Scientist: The target is a CUB domain of human cubilin: CGGTLYGDRGSFTSPGYPGTYPNNTYCEWVLVAPAGRLVTINFYFISIDDPGDCVQNYLTLYDGPNASSPSSGPYCGGDTSIAPFVASSNQVFIKFHADYARRPSAFRLTWDS

The starting nanobody, numbered sequentially along its chain, is: QWQLVESGGGLVQAGGSLRLSCTASGFTFSDYGLGWYRQTAGNEREWVAFIDTEGRALYADSVKGRFTISRDNAKNTVYLQMNSLKPEDTAVYYCAAKGRHGRRLSWGQGTPVTVSS

This is the structural model for those sequences.
């Protein structure tokens, strides 16, 4: 899972989507839109089983190419209306950290610019 | 203009079944994922089931094995078949559409379901 995704739009999912992701799943994506574009990320679907503090299982978005960039999140829990993430540049780093899943859990995010 | 209209709710005894429908207009239905949500008074809206543009279904743990979501793109309709209903399933049920190429969330008006013990 993970990797660098190029283009003006796209989509990515948790491993095994729509099935539940495996225990000990750690994925990192870098989205790279054309220079001069701003990335917008939509939470098309998100359900990440966690006890409530988003420490063990979570998704974090970063406004830039790596984990030193300003962050939004962590996100966990069931699918609710989450506002789109609007980046200040053409690159977004995404970290998915999951130690386990006790309940059906998966996500799909889309982006455009 | 977008519209989502839920129907099929009602009063049912525990252990019974209901089939909810949500009919859409004003957008290209096949470009959207469809979800069912429910809400009790004083609580946040709870996700129940979701079906993506490719027909792949996901369920909340509380309904898995009892509820089935399906879609009919020719009729612009998403369904929720609810079996083995419990009093805890009592809520107003809403459908929603989410676009696959960008964020677009639209809500229907809801259909009430009451499950008596």
């Amino acid at each position: 899972c993970g990797g660098t995704l190029y283009g003006d739009r796209g989509s990515f999912t948790s491993p095994g989507y729509p099935g539940t992701y495996p225990n000990n799943t750690y994925c990192e994506w870098v989205l790279v839109a054309p220079a001069g574009r701003l990335v917008t990320i939509n939470f098309y679907f998100i359900s990440i089983d966690d006890p409530g503090d988003c420490v063990q299982n979570y998704l974090t978005l970063y406004d830039g190419p790596n984990a030193s960039s300003p962050s939004s999140g962590p996100y966990c829990g069931g699918d609710t209306s989450i506002a789109p993430f609007v980046a200040s540049s053409n690159q977004v780093f995404i970290k998915f950290h999951a130690d386990y899943a006790r309940r059906p859990s998966a996500f799909r995010l889309t982006w455009d610019s | 203009q977008w519209q989502l209209v839920e129907s099929g709710g009602g009063l049912v005894q525990a252990g019974g079944s209901l089939r909810l429908s949500c009919t859409a207009s004003g957008f290209t239905f096949s470009d959207y994922g469809l979800g069912w949500y429910r809400q009790t008074a004083g609580n946040e809206r709870e996700w129940v089931a979701f079906i993506d543009t490719e027909g792949r279904a996901l369920y909340a743990d509380s309904v898995k094995g009892r509820f089935t979501i399906s879609r009919d793109n020719a009729k612009n309709t998403v369904y929720l078949q609810m079996n083995s209903l419990k009093p805890e399933d009592t809520a107003v049920y809403y459908c929603a559409a989410k676009g696959r190429h960008g964020r677009r969330l639209s809500w229907g008006q809801g259909t009430p379901v009451t499950v008596s013990s």

Colleague: All structures and outcomes here come from predictions of the interface, not from measurements.

Scientist: What does F50→L/D52→M do in the binder's CDR2?

Colleague: That mutant is predicted to bind far worse. Originally, F50 rests against the target's Y44 and F45, and D52 also meets Y44. The mutant has no reliable placement. Losing the aromatic ring, the carboxylate or both could be responsible.

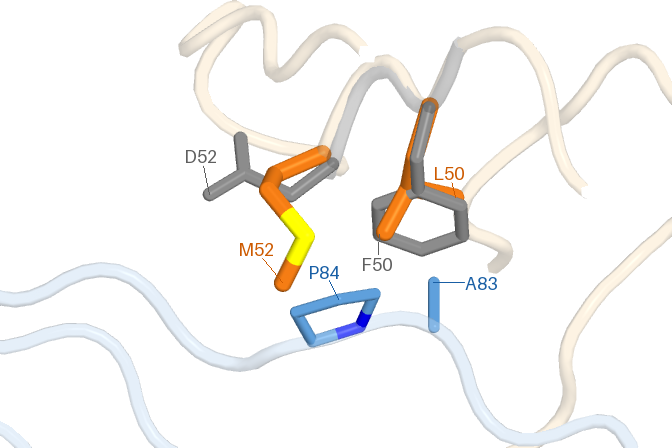
F50→L/D52→M, with old side chains in gray, new ones in orange, and target residues A83 and P84 in blue. In every panel, a dashed line is a polar contact in that particular model; the text counts only contacts that most of the models share.

Scientist: And G33→M/R103→F, in CDR1 and CDR3?

Colleague: The modelled interface deteriorates sharply. The backbone of G33 had hydrogen-bonded to target Y44, while binder R103 made a backbone hydrogen bond to target N42 and leaned on P84. No dependable arrangement emerges, and this pair alone cannot assign blame.

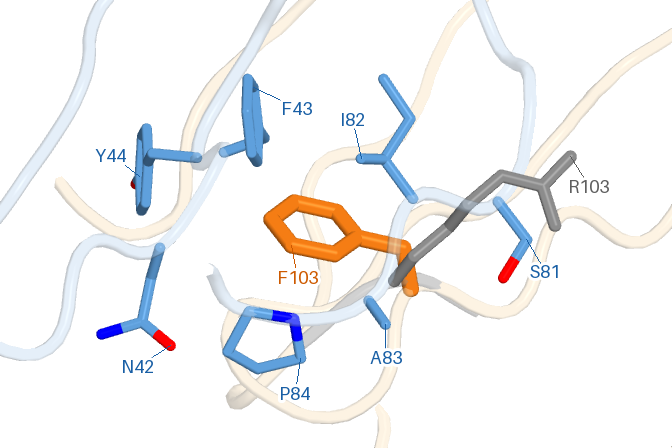
R103→F, shown with target N42 to Y44 and S81 to P84.

Scientist: What about K98→L in CDR3?

Colleague: It is expected to be a much weaker binder. Lysine lies against target Y44 and forms a salt bridge with D79. Leucine keeps hydrocarbon bulk but has no charge, and the binder's position becomes uncertain.

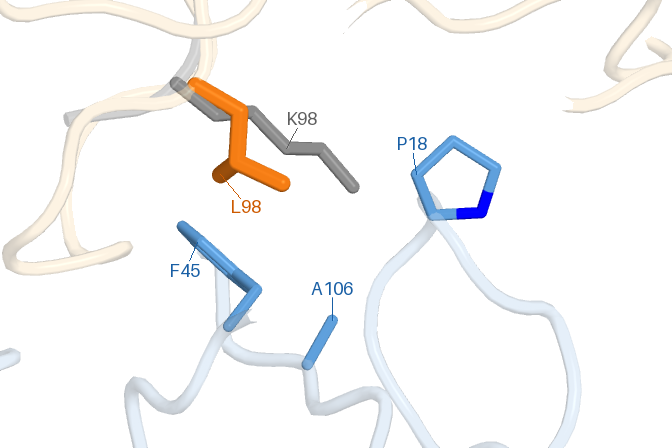
K98→L, shown with target P18, F45 and A106.

Scientist: How does K98→V fare?

Colleague: It too is predicted to bind far worse, with no trustworthy docking. Neither valine nor leucine can pair with target D79, which suggests that this site needs lysine's long reach and charged tip.

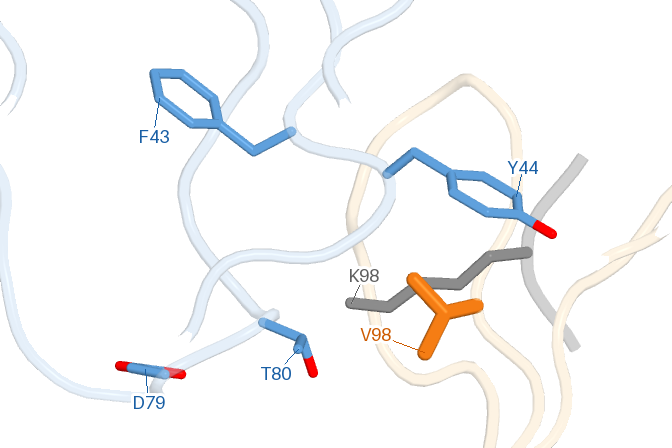
K98→V, shown with target F43, Y44, D79 and T80.

Scientist: And the binder's R103→F on its own?

Colleague: Predicted binding is about the same, so the starting design remains the current lead. Phenylalanine trades the contacts with target N42 and P84 for one with S81. Binder R100 gains contacts with target R9, G10 and W111, while K98 and L105 lose their packing. This tolerance points to G33→M as the likely problem in the earlier pair.

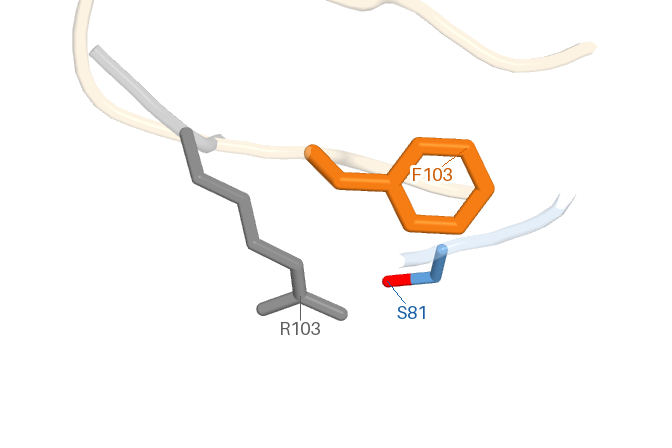
R103→F, shown with target S81.

Scientist: What happens next door, with G102→S?

Colleague: That replacement is expected to reduce affinity. Glycine only grazes target N42 and D112, and the mutant cannot be placed reliably, so contacts don't explain it. Glycine's backbone freedom may matter in this version of CDR3.

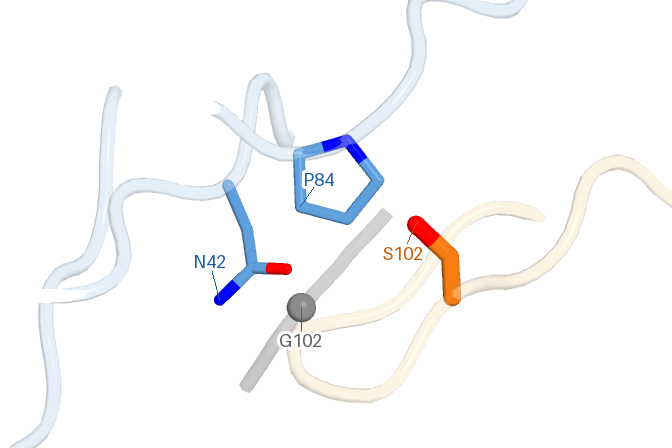
G102→S, shown with target N42 and P84.

Scientist: How about R100→L/L105→T, both in CDR3?

Colleague: The modelled interface improves, and this becomes the current lead. R100 only brushed target Y44 and T110. Leucine nestles against Y44, R108 and T110, with a backbone hydrogen bond to T110. T105 gives up the contact with target S81, and binder G33 and T53 lose their bonds to Y44. Removing a positive charge near target R108 may help, but neither replacement can be credited alone.

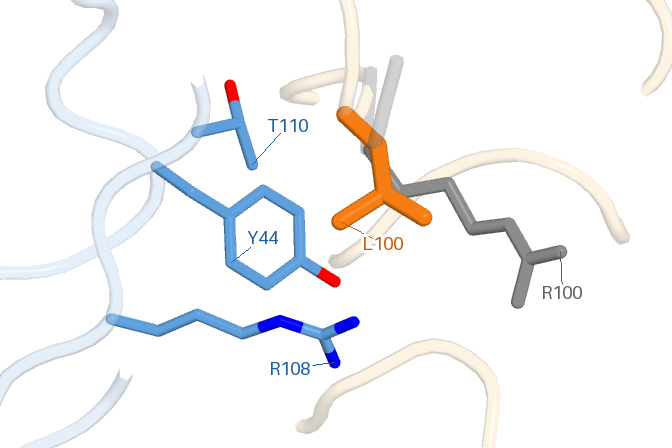
R100→L, shown with target Y44, R108 and T110.

Scientist: On that background, what does G33→V/K98→M do?

Colleague: It is expected to reduce affinity greatly, and no credible complex remains. In the current lead, G33 sits at the edge of target Y44, while K98 touches Y44, bonds to its backbone and pairs with D79. Methionine cannot keep those polar interactions, and valine may crowd the tyrosine.

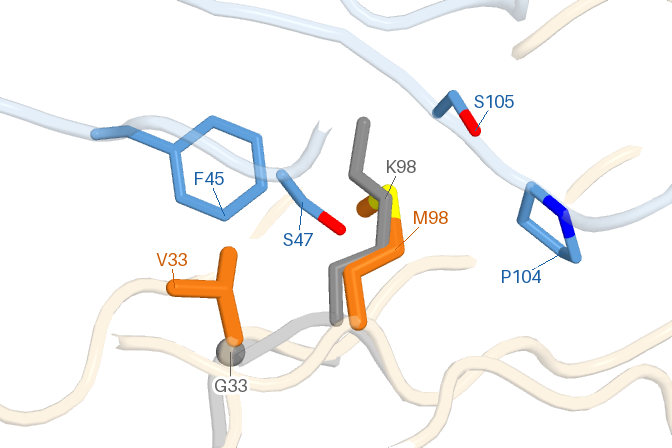
G33→V/K98→M, shown with target F45, S47, P104 and S105.

Scientist: And R56→I/G102→Q, in CDR2 and CDR3?

Colleague: The modelled interface is comparable, so neither is kept. Isoleucine removes a positive charge near target R108 and still meets P18, but loses Y17, effects that might cancel. Glutamine, like glycine, hardly engages target N42.

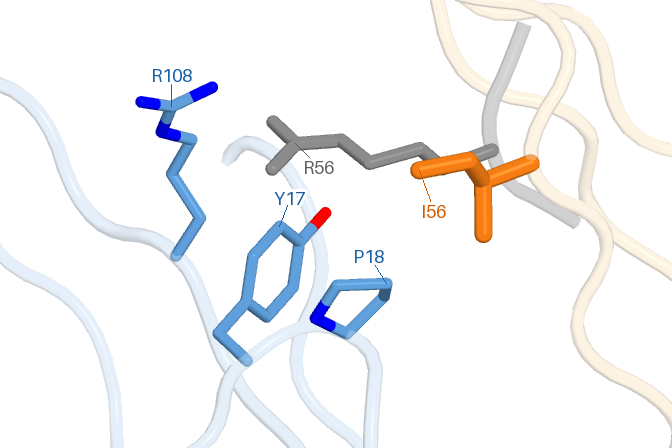
R56→I, shown with target Y17, P18 and R108.

Scientist: What if L100→G removes that side chain altogether?

Colleague: Expected affinity hardly changes, and L100 stays. Glycine loses the snug fit against target Y44, R108 and T110. Perhaps in compensation, binder D52 gains a salt bridge with R108, and G33 and T53 regain their bonds to Y44. Leucine's packing thus looks dispensable, and the earlier gain may owe more to losing arginine or to L105→T.

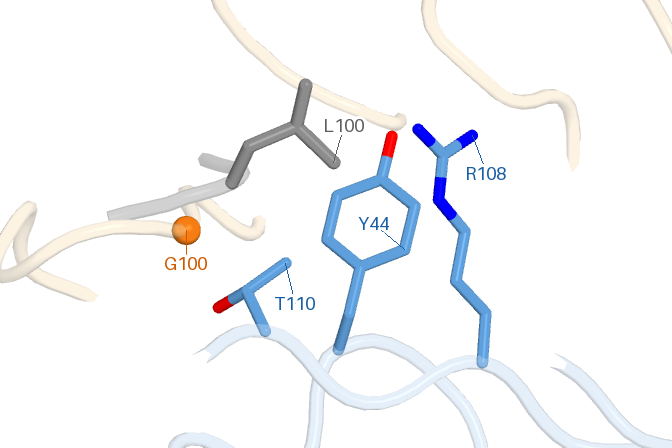
L100→G, shown with target Y44, R108 and T110.

Scientist: What does T53→D do in CDR2?

Colleague: This mutant is predicted to bind far better and becomes the current lead. Threonine was making only glancing contact with target Y44. Aspartate hydrogen-bonds to it through both backbone and side chain, and forms a salt bridge with target R108. Binder G33 also recovers its bond to Y44. A short acidic side chain seems well suited here, since it can accept a hydrogen bond while offsetting the arginine's charge.

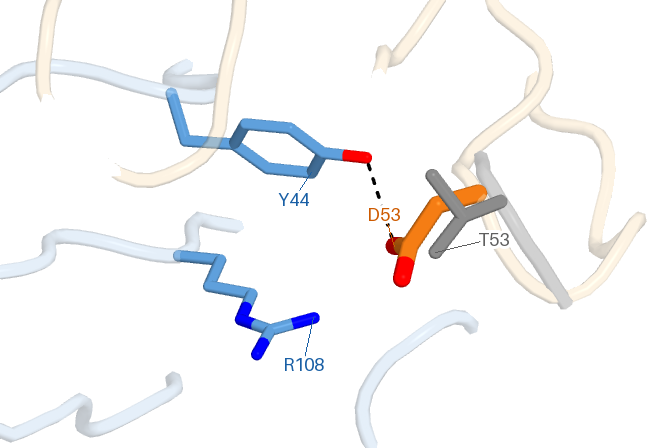
T53→D, shown with target Y44 and R108.

Scientist: And G102→S/R103→G in the binder's CDR3?

Colleague: It is expected to be a slightly stronger binder, and both replacements carry forward. Binder R103 had no stable contact by this point, whereas G103 makes a backbone hydrogen bond to target N42, which S102 only skims. Binder E54 gains a salt bridge with target R108, and K98 a bond to the backbone of T80, although binder R104 loses its bonds to S81 and I82. Serine was unfavorable alone in the starting design, so the neighboring glycine may restore flexibility, though the background also differs.

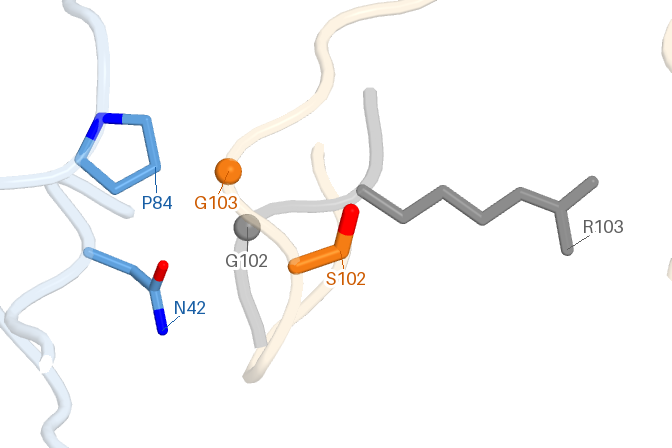
G102→S/R103→G, shown with target N42 and P84.

Scientist: How does D52→W/K98→R compare?

Colleague: The modelled interface deteriorates severely, leaving no convincing placement. D52 had bonded to target Y17, touched Y44 and paired with R108. K98 had held D79 and the backbones of Y44 and T80. Tryptophan is bulky and uncharged, while arginine keeps the charge on a broader tip. Either could be at fault.

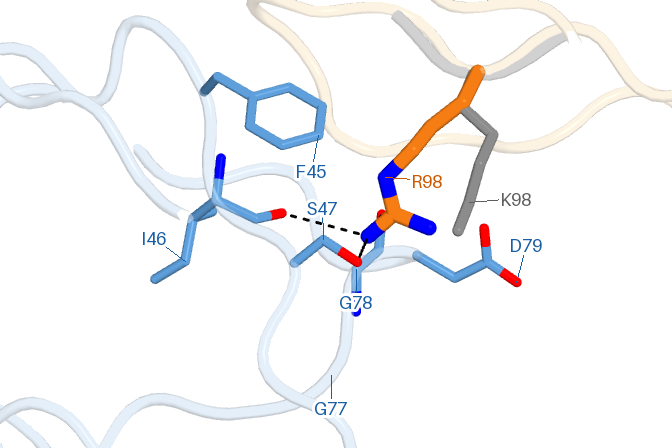
K98→R, shown with target F45 to S47 and G77 to D79.

Scientist: What about H101→Y in CDR3?

Colleague: It is predicted to bind about equally well, so histidine stays. Both rings lie against target R9 and T110. Tyrosine loses the contact and hydrogen bond with D112 but adds a backbone bond to N42, apparently an even trade.

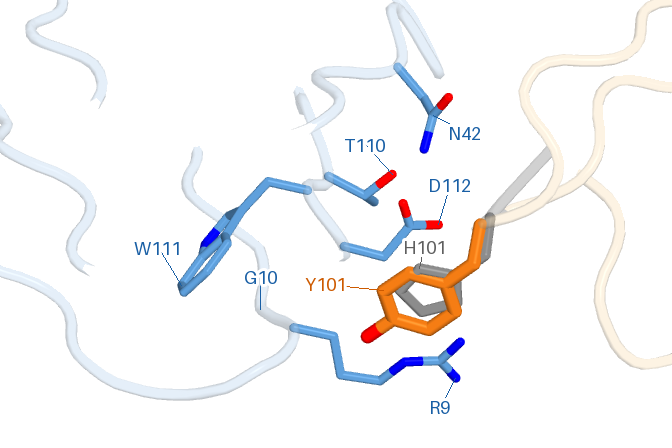
H101→Y, shown with target R9, N42, T110 and D112.

Scientist: And L100→Y?

Colleague: Expected affinity is essentially unchanged, and the current lead stands. Tyrosine keeps leucine's contacts, reaches target R108 and hydrogen-bonds to it and S11. However, binder D53 loses its salt bridge with R108 and G103 its bond to N42, which may offset the gains.

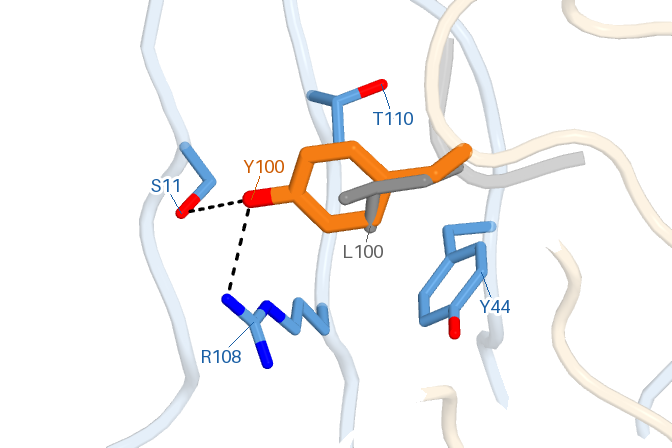
L100→Y, shown with target S11, Y44, R108 and T110.

Scientist: Which design comes out best overall?

Colleague: The one carrying T53→D/R100→L/G102→S/R103→G/L105→T, which is predicted to bind far better than the start: QWQLVESGGGLVQAGGSLRLSCTASGFTFSDYGLGWYRQTAGNEREWVAFIDDEGRALYADSVKGRFTISRDNAKNTVYLQMNSLKPEDTAVYYCAAKGLHSGRTSWGQGTPVTVSS

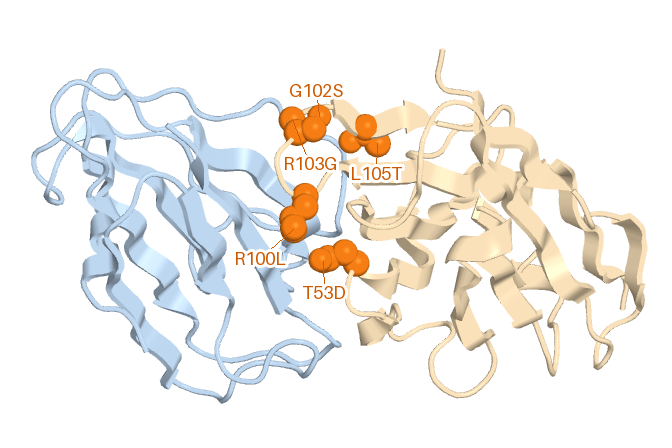
The whole final complex, with the target pale blue, the binder pale orange and side chains that differ from the start as orange spheres.

Scientist: So what does this target want from a binder?

Colleague: The predictions favor a binder that surrounds the target's Y44 and F45 and complements the charges nearby. Binder W47, F50 and L58 supply aromatic and hydrophobic cover. Acidic residues at 52 to 54 face target R108, with D53 giving the clearest single gain. Lysine at 98 pairs with target D79, which binder Y37 also hydrogen-bonds.

They argue against hydrophobic replacements for K98 and probably against bulk at G33. Keeping F50 and D52 looks prudent, although that evidence comes only from paired replacements. Binder positions 100, 101 and 103 are more permissive: glycine, leucine and tyrosine fare alike at 100, so extra contacts there need not improve predicted binding.